Scientist: The target is an SsgA family sporulation/cell division regulator from Streptomyces buecherae, with this sequence: MTTWTDRRTTFVFTPPSDDARAWAFELNALAAHLKREFPGAWTKPEEQLGPGHANGLSFEIRLPDGTWLRGLATQVRADSGAVSVMDATAREAAVLAVSLRDNFVPASNLIEFYSDLGVEIGRGPYPLPAQGSVEEIAAVLQEHLHTVDV

The starting binder is a nanobody: QVQLVETGGGLVQTGGSLRLSCKASGRTFFLNPMGWFRQAPGKERDFVAKIRWFSGYITYADSVKGRFTISRDNASNMVYLLMNNLKPEDTAVYYCAALVLPLTPGYRPEDYDYWGQGTQVTVSS

Computed backbone of the complex, before any changes:
Amino acid sequence: MTTWTDRRTTFVFTPPSDDARAWAFELNALAAHLKREFPGAWTKPEEQLGPGHANGLSFEIRLPDGTWLRGLATQVRADSGAVSVMDATAREAAVLAVSLRDNFVPASNLIEFYSDLGVEIGRGPYPLPAQGSVEEIAAVLQEHLHTVDV
Amino acid sequence: QVQLVETGGGLVQTGGSLRLSCKASGRTFFLNPMGWFRQAPGKERDFVAKIRWFSGYITYADSVKGRFTISRDNASNMVYLLMNNLKPEDTAVYYCAALVLPLTPGYRPEDYDYWGQGTQVTVSS
């Protein structure tokens, strides 16, 4: 049984740590995906995000429950990167996680996740399940929060 | 682009207090964590304190724990460092720093993407 909370954190979704190029990641492809999956999505290219010169895509998407979710995708190298959602509950982050798993990445077993709470204490990344509903993935993310929210 | 500007440094006697402020401007919604480092003459930048923006998680260096307090004001994009019971060894240039959506804990200066210009804190005997 999952104990649900309103705890918010940043969740980050990445390719497998042993295959950083597994997504063949392109920011414009992500923008197209978000607009297709989330009607009314806003995207904005971000250039020169810091001294590391990463390019990115900021976005806002409206979830099925009407909540707006804010995120940033970053590109560290030509075909690798990460997609994050800020100030999200486990349920909110799971909506994007399942969308990426099922409709963006080349295969359903190519996502790992972090949270900023987990990173703070040296925990992660963890595999995102290759199967499961939004609710089941939300439960995985919620259990992660219970283990790292110290 | 993001700009960080520190204020509040100065000269203070041992046992005194200062409050440093860091104003973040520009597209700041993705900065997480934000924090403070300090650099004494001839030394490397050392971690002082940090705050995770949305979760609220706070971490201090052992040398300042119990004396310094980090806090934030989300509405104004301000991060503060209240420094109490200051000692001569706290003398340093204090830097505000911010990380763009990191996959690191954020304890090392090289982890951070944005830096302020620094503000001098001098603690006299």
């Amino acid at each position: 049984m999952t104990t649900w909370t309103d705890r918010r954190t940043t969740f980050v979704f990445t390719p497998p740590s042993d295959d950083a190029r597994a997504w063949a990641f392109e920011l414009n492809a992500l923008a197209a995906h978000l607009k297709r999956e989330f009607p009314g999505a806003w995207t904005k290219p971000e250039e020169q995000l810091g001294p590391g010169h990463a390019n990115g895509l900021s976005f806002e998407i409206r979830l099925p429950d009407g909540t707006w979710l804010r995120g940033l995708a970053t590109q560290v190298r030509a075909d690798s990167g990460a997609v994050s959602v800020m100030d999200a509950t486990a349920r909110e982050a799971a909506v994007l996680a399942v969308s990426l798993r099922d409709n963006f990445v080349p295969a359903s077993n190519l996502i790992e996740f972090y949270s900023d709470l987990g990173v703070e204490i040296g925990r992660g990344p963890y595999p995102l399940p290759a199967q499961g509903s939004v609710e089941e993935i939300a439960a995985v993310l919620q259990e992660h929060l219970h283990t790292v929210d110290v | 682009q993001v700009q960080l500007v520190e204020t509040g440094g100065g000269l203070v006697q041992t046992g005194g207090s200062l409050r440093l402020s860091c104003k973040a401007s520009g597209r700041t919604f993705f900065l997480n964590p934000m924090g403070w480092f300090r650099q004494a003459p001839g030394k490397e930048r050392d971690f002082v304190a940090k705050i995770r923006w949305f979760s609220g998680y706070i971490t201090y260096a052992d040398s300042v724990k119990g004396r310094f307090t980090i806090s934030r004001d989300n509405a104004s994009n301000m991060v503060y460092l209240l420094m109490n019971n200051l000692k001569p060894e706290d003398t340093a240039v204090y830097y505000c720093a911010a990380l763009v959506l990191p996959l690191t804990p954020g304890y090392r200066p090289e982890d951070y993407d944005y830096w302020g210009q620094g503000t001098q804190v001098t603690v006299s005997s």

Numbering each chain sequentially, how does the nanobody sit?

Colleague: Every structure and binding outcome here comes from computation, with nothing measured. In the binder's CDR1, Arg27 forms a salt bridge with target Glu46, while Phe29 and Phe30 cover a patch that includes target Leu49, Leu72 and Met86. CDR2 surrounds target Glu120 with Lys50, Arg52, Tyr57 and Thr59. CDR3 rests against target Val12, Leu49, Tyr114 and Val119. This design is our initial parent sequence.

Scientist: What does Lys50Glu in CDR2 do?

Colleague: It is predicted to weaken binding greatly. Lys50 forms a salt bridge with target Glu120, and with glutamate there the candidate cannot be placed reliably. The likely cause is that attraction between opposite charges becomes repulsion.

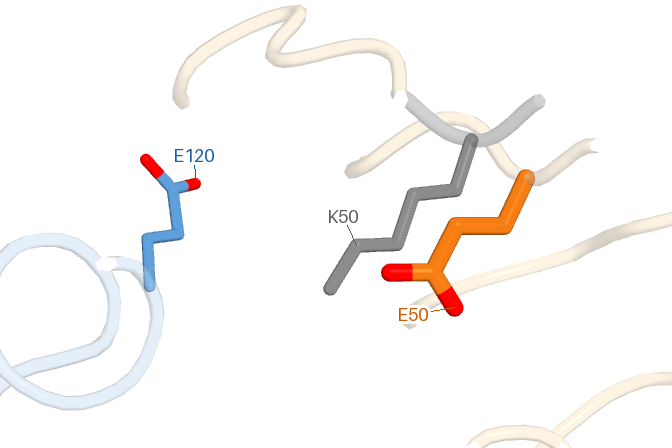
Lys50Glu beside target Glu120, with the old side chain gray, the new one orange and the target's residues blue. Here and below, any dashes link polar atoms that lie close in one sampled model; some don't hold up in repeat predictions, and the text doesn't count them.

Scientist: And Phe54Lys, in the same loop?

Colleague: The predicted effect is negative. Phe54 lies against target Met86 and Asp87. Lysine makes a salt bridge with Asp87 but leaves Met86, and binder Ser55 loses its hold on target Arg7 and Leu117. The new charge pairing apparently fails to repay the lost packing.

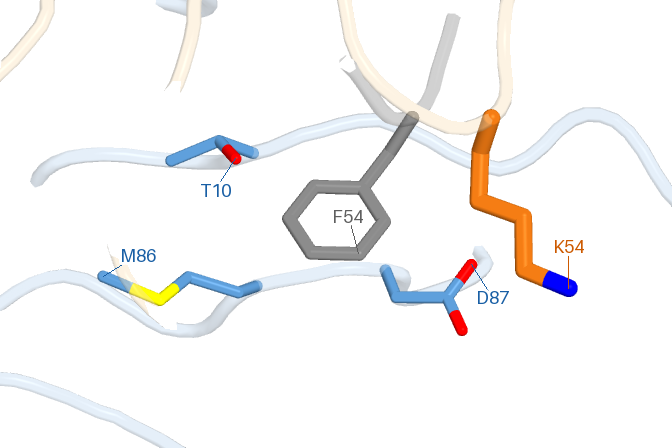
Phe54Lys with target Thr10, Met86 and Asp87.

Scientist: How about Val100Ile/Pro105Arg in CDR3?

Colleague: Predicted binding is about the same, so the parent sequence stays. Isoleucine touches target Leu49, as valine does. Arg105 exchanges proline's contact with target Val119 for a hydrogen bond to the backbone of target Glu120, perhaps an even trade.

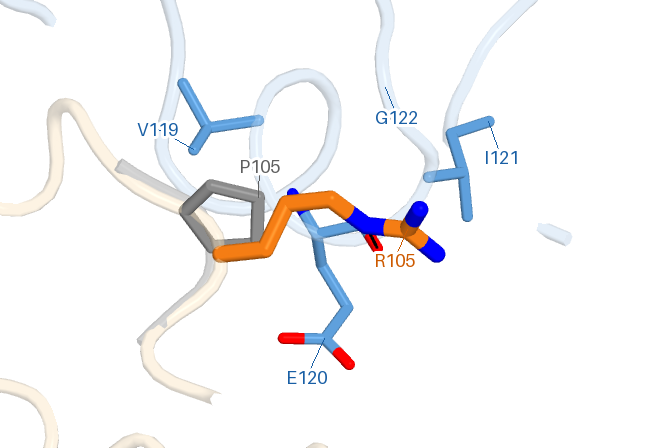
Pro105Arg with target Val119, Glu120, Ile121 and Gly122.

Scientist: What comes of Phe29Glu/Trp53Ile, spanning CDR1 and CDR2?

Colleague: This pair is predicted to strengthen binding, and the candidate becomes the parent sequence. Phe29 sits against target Ser58, Arg70 and Met86, whereas Glu29 only grazes the latter two. Neither residue at binder position 53 keeps a steady contact, and binder Arg27 loses some packing. Glutamate might suit the positive charge of Arg70, but the contacts don't explain the gain, and neither mutation can be credited alone.

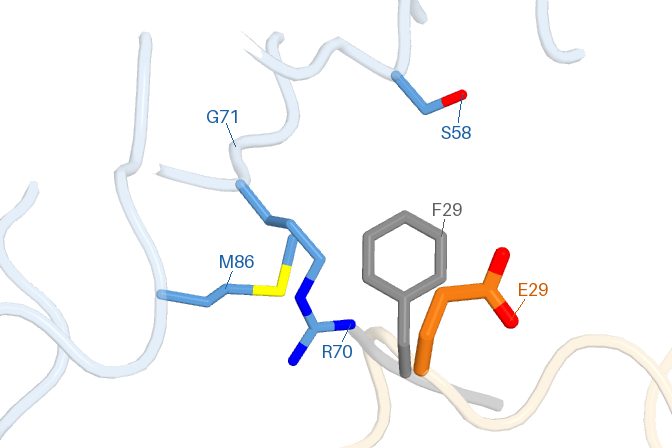
Phe29Glu with target Ser58, Arg70, Gly71 and Met86.

Scientist: What about Phe30Met/Val100Leu, in CDR1 and CDR3?

Colleague: The predicted effect is strongly negative. In the parent sequence, Phe30 presses against target Glu46, Leu72 and Met86, while Val100 just brushes Leu72. The candidate has no dependable bound arrangement. Flexible methionine may be a poor substitute for a broad, rigid ring, though the leucine could also contribute.

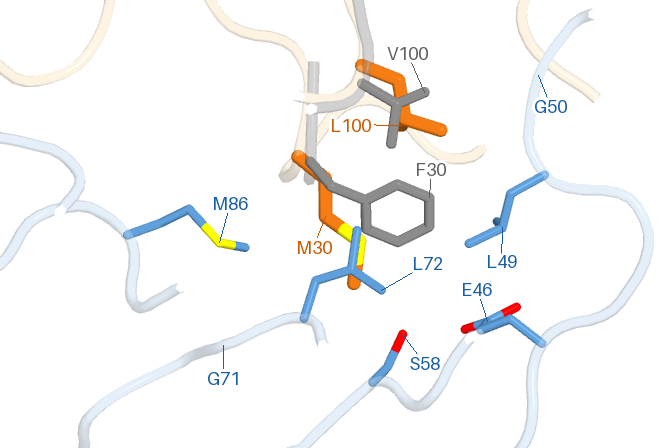
Phe30Met/Val100Leu with target Glu46, Leu49, Gly50, Ser58, Gly71, Leu72 and Met86.

Scientist: And Val100Ile by itself?

Colleague: It is predicted to weaken binding, so valine stays. Isoleucine replaces a faint touch on target Leu72 with packing against target Leu49. That offers no clear reason for the loss, and it shows that a firmer local contact need not improve the whole design.

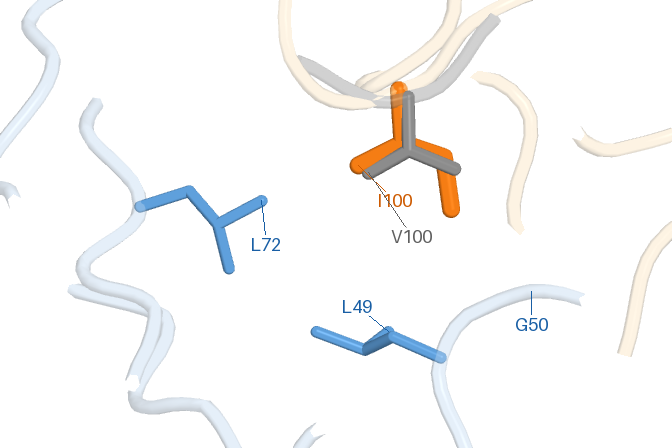
Val100Ile with target Leu49, Gly50 and Leu72.

Scientist: How does Asp113Ile, further along CDR3, fare?

Colleague: The predicted effect is neutral, and it isn't carried forward. Asp113 lies against target Gly50 and Pro51, while isoleucine favors the neighboring hydrophobic Leu49. Elsewhere, binder Arg52 gains a salt bridge with target Asp116, but packing on target Thr10, Leu117 and Val119 is reduced. Gains and losses seem to cancel.

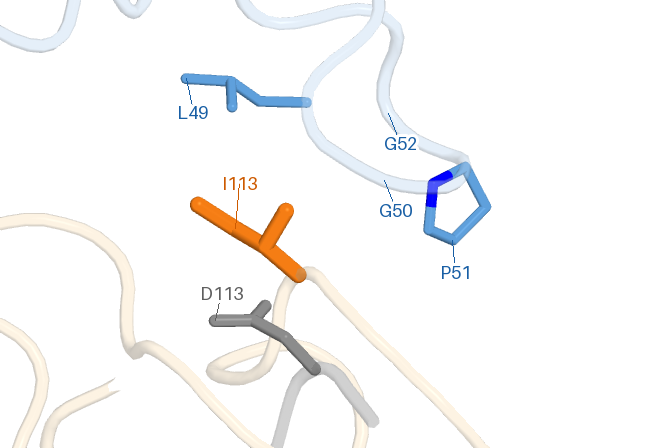
Asp113Ile with target Leu49, Gly50, Pro51 and Gly52.

Scientist: What happens with Arg52Gln/Ser55Lys/Tyr57Asn in CDR2?

Colleague: Binding is predicted to weaken sharply. In the parent sequence, Arg52 forms a salt bridge with target Glu120, Tyr57 covers target Leu117 and Glu120, and Ser55 nestles against target Thr9 and Leu117. No trustworthy placement emerges for the candidate. It removes a charge pair and a ring while putting lysine near target Arg7, and any of these could be responsible.

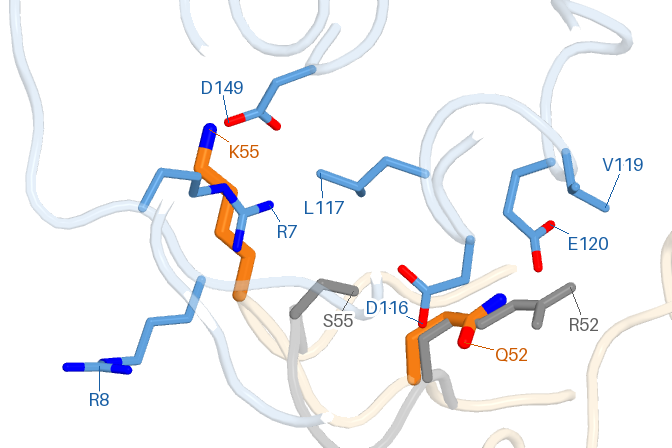
Ser55Lys and Arg52Gln laid onto the earlier design's pose, with target residues including Arg7, Asp116, Leu117 and Glu120.

Scientist: And Tyr107Glu in CDR3?

Colleague: The predicted effect is positive, and Glu107 joins the parent sequence. Tyrosine hardly reaches target Glu120, and glutamate puts a like charge near it, which would ordinarily be unfavorable. Meanwhile binder Leu103 gains packing on target Val12, and binder Pro105 loosens from target Val119. The loop may settle more favorably, but the contact at position 107 doesn't account for the result.

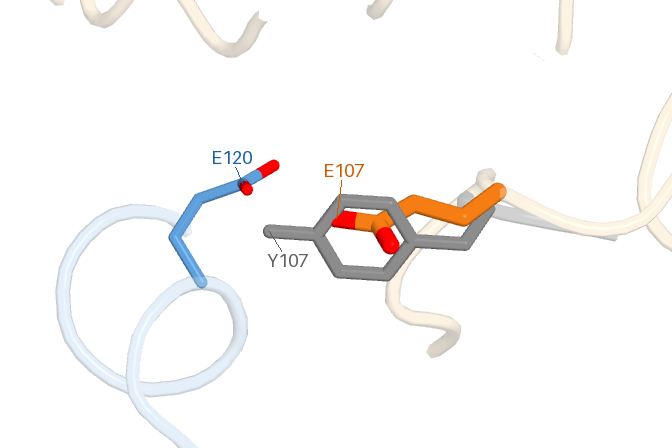
Tyr107Glu with target Glu120.

Scientist: What does Pro33Ile/Val100Ile/Pro105Arg do?

Colleague: It is predicted to strengthen binding, so all three mutations enter the parent sequence. Position 33, in CDR1, has no lasting target contact before or after. Ile100 skims target Leu49, Gly50 and Leu72. Arg105 hydrogen-bonds to the backbone of target Val119 and Glu120, which proline only brushes. Binder Ser55 gains a hydrogen bond to target Asp116 and binder Pro102 reaches target Val12, while binder Asn32 and Thr59 lose hydrogen bonds. Val100Ile/Pro105Arg is neutral in the starting design, so Ile33 or the intervening mutations may matter, but nothing isolates the cause.

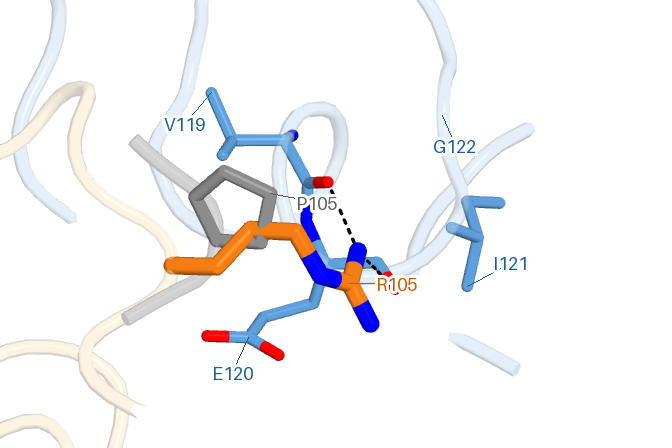
Pro105Arg alongside target Val119, Glu120, Ile121 and Gly122.

Scientist: How about Arg27Tyr/Leu103Tyr, in CDR1 and CDR3?

Colleague: A large weakening of binding is predicted. Tyr27 hydrogen-bonds to target Glu46 and Ser58 but gives up arginine's salt bridge. Tyr103 keeps contact with target Tyr114 and bonds to target Thr74, yet loses leucine's packing on target Val12. Binder Phe30 also shifts from target Leu72 toward Arg70. The new hydrogen bonds seem a poor return for a charge pair and hydrophobic contact, though the mutations' effects can't be separated.

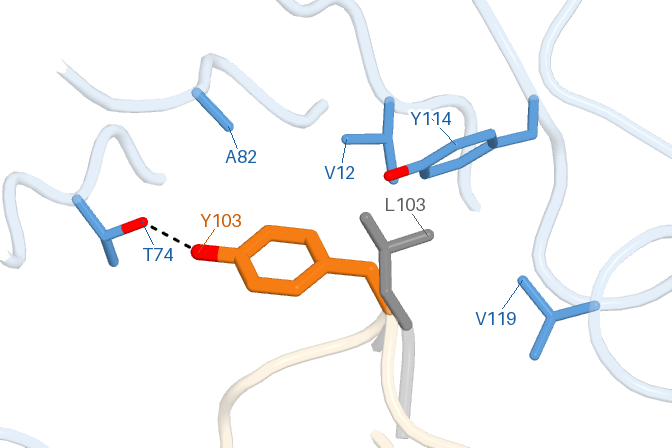
Leu103Tyr with target Val12, Thr74, Ala82, Tyr114 and Val119.

Scientist: And Phe30Asp/Pro102Leu, in those same loops?

Colleague: The predicted effect is heavily negative. Phe30 covers target Ser58, Leu72 and Met86, and Pro102 rests on target Thr10 and Val12. With both replaced, the nanobody's position becomes uncertain. Burying aspartate against a largely hydrophobic patch is probably costly, and losing proline's rigidity may add to that.

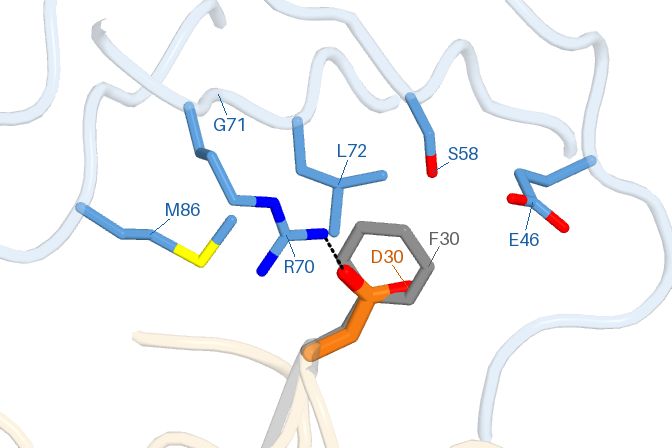
Phe30Asp with target Glu46, Ser58, Arg70, Gly71, Leu72 and Met86.

Scientist: What about Ser55Leu in CDR2?

Colleague: That mutation alone is predicted to weaken binding greatly. Serine fits against target Thr9 and Leu117, with a hydrogen bond to target Asp116 and a backbone hydrogen bond to target Arg7. Leucine touches Asp116 and Leu117 but makes neither bond. This spot appears to need a small polar residue.

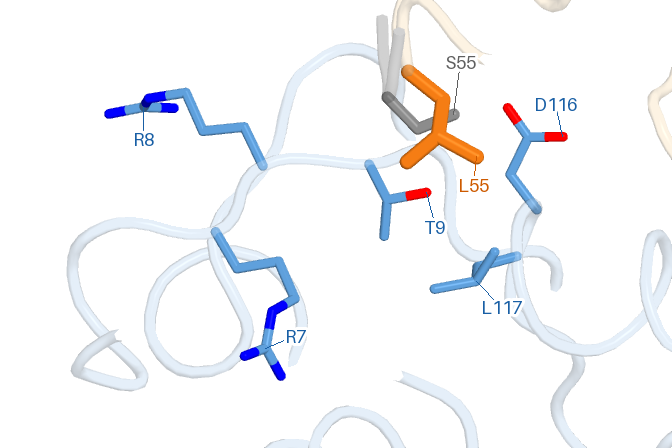
Ser55Leu with target Arg7, Arg8, Thr9, Asp116 and Leu117.

Scientist: What follows from Thr59Phe/Arg105Thr, in CDR2 and CDR3?

Colleague: Predicted binding is essentially unchanged, and the parent sequence stands. Thr59 is only marginally in contact with target Glu120, and phenylalanine finds no stable partner. Thr105 lacks arginine's hydrogen bonds to the backbone of target Val119 and Glu120. Those bonds therefore look dispensable, unless Phe59 somehow compensates.

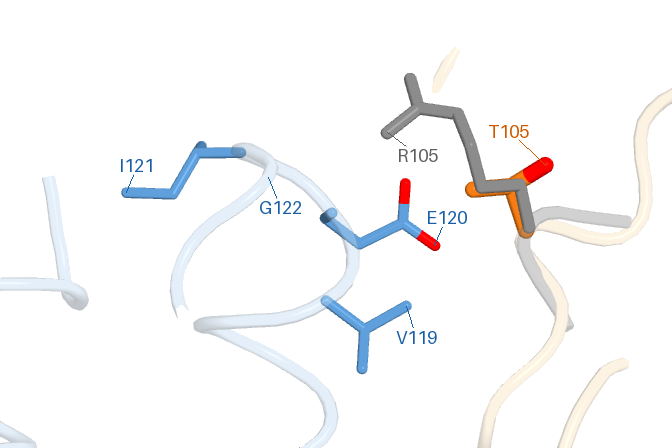
Arg105Thr with target Val119, Glu120, Ile121 and Gly122.

Scientist: And Tyr57Asn/Leu103Phe, also in CDR2 and CDR3?

Colleague: Here the predicted effect is strongly negative. Asparagine scarcely reaches target Leu117 and Glu120, which the tyrosine ring covers. Phe103 retains target Tyr114 but loses target Val12, and binder Arg105 loses its hydrogen bonds to the target backbone. Both aromatic replacements at 103 lose Val12, suggesting that branched leucine fits better, although neither is tested alone.

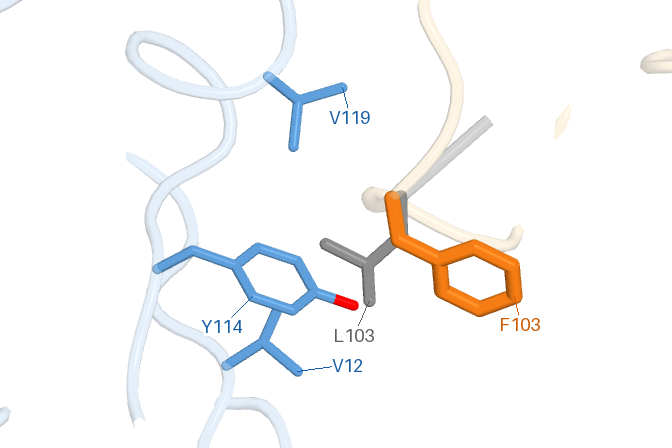
Leu103Phe with target Val12, Tyr114 and Val119.

Scientist: How does Pro102Ala in CDR3 fare?

Colleague: No appreciable change in binding is predicted, so proline stays. Alanine keeps the contact with target Thr10 and drops the one with target Val12. Neither that contact nor proline's ring seems essential here.

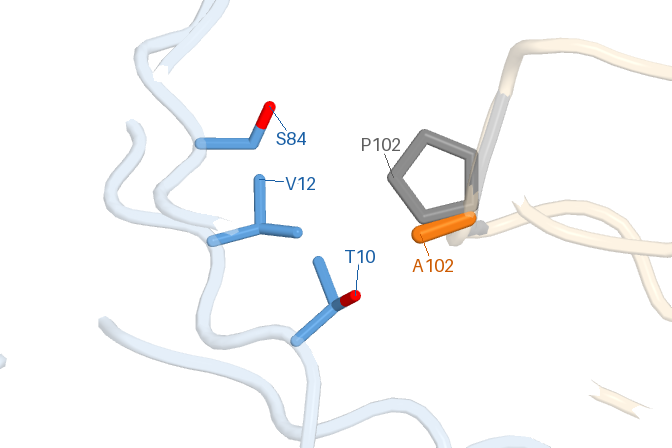
Pro102Ala with target Thr10, Val12 and Ser84.

Scientist: Which design comes out best overall?

Colleague: The one carrying Phe29Glu/Pro33Ile/Trp53Ile/Val100Ile/Pro105Arg/Tyr107Glu. It is predicted to bind far more strongly than the starting design, with a confidently modelled interface. Its sequence is: QVQLVETGGGLVQTGGSLRLSCKASGRTEFLNIMGWFRQAPGKERDFVAKIRIFSGYITYADSVKGRFTISRDNASNMVYLLMNNLKPEDTAVYYCAALILPLTRGERPEDYDYWGQGTQVTVSS

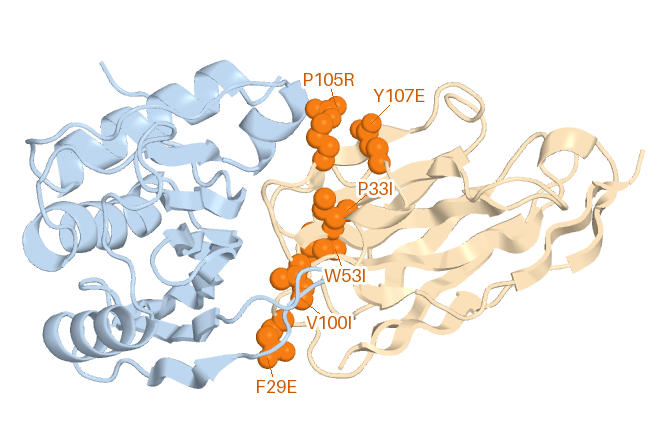
The final complex, with the target pale blue, the binder pale orange and side chains that differ from the start as orange spheres.

Scientist: So what does this target want from a binder?

Colleague: The predictions favor positive charge facing target Glu120, supplied by binder Lys50 and Arg52, and a small polar residue at binder position 55 beside target Arg7 and Asp116. They also favor aromatic cover from the binder: Phe30 on target Leu72 and Met86, Phe54 on target Met86 and Asp87, and Tyr57 on target Leu117 and Glu120. Binder Leu103 suits target Val12 and Tyr114, and binder Arg27 pairs with target Glu46. The evidence is cleanest for positions 50, 54 and 55, since the others change only in combination.

Binder positions 59, 102, 105 and 113 appear more tolerant, and the predicted gains come from mutations around the core contacts, often for unclear reasons. The predictions argue against reversing the charge at 50, adding bulk at 55, or trading the core's hydrophobic packing for a new salt bridge or hydrogen bond.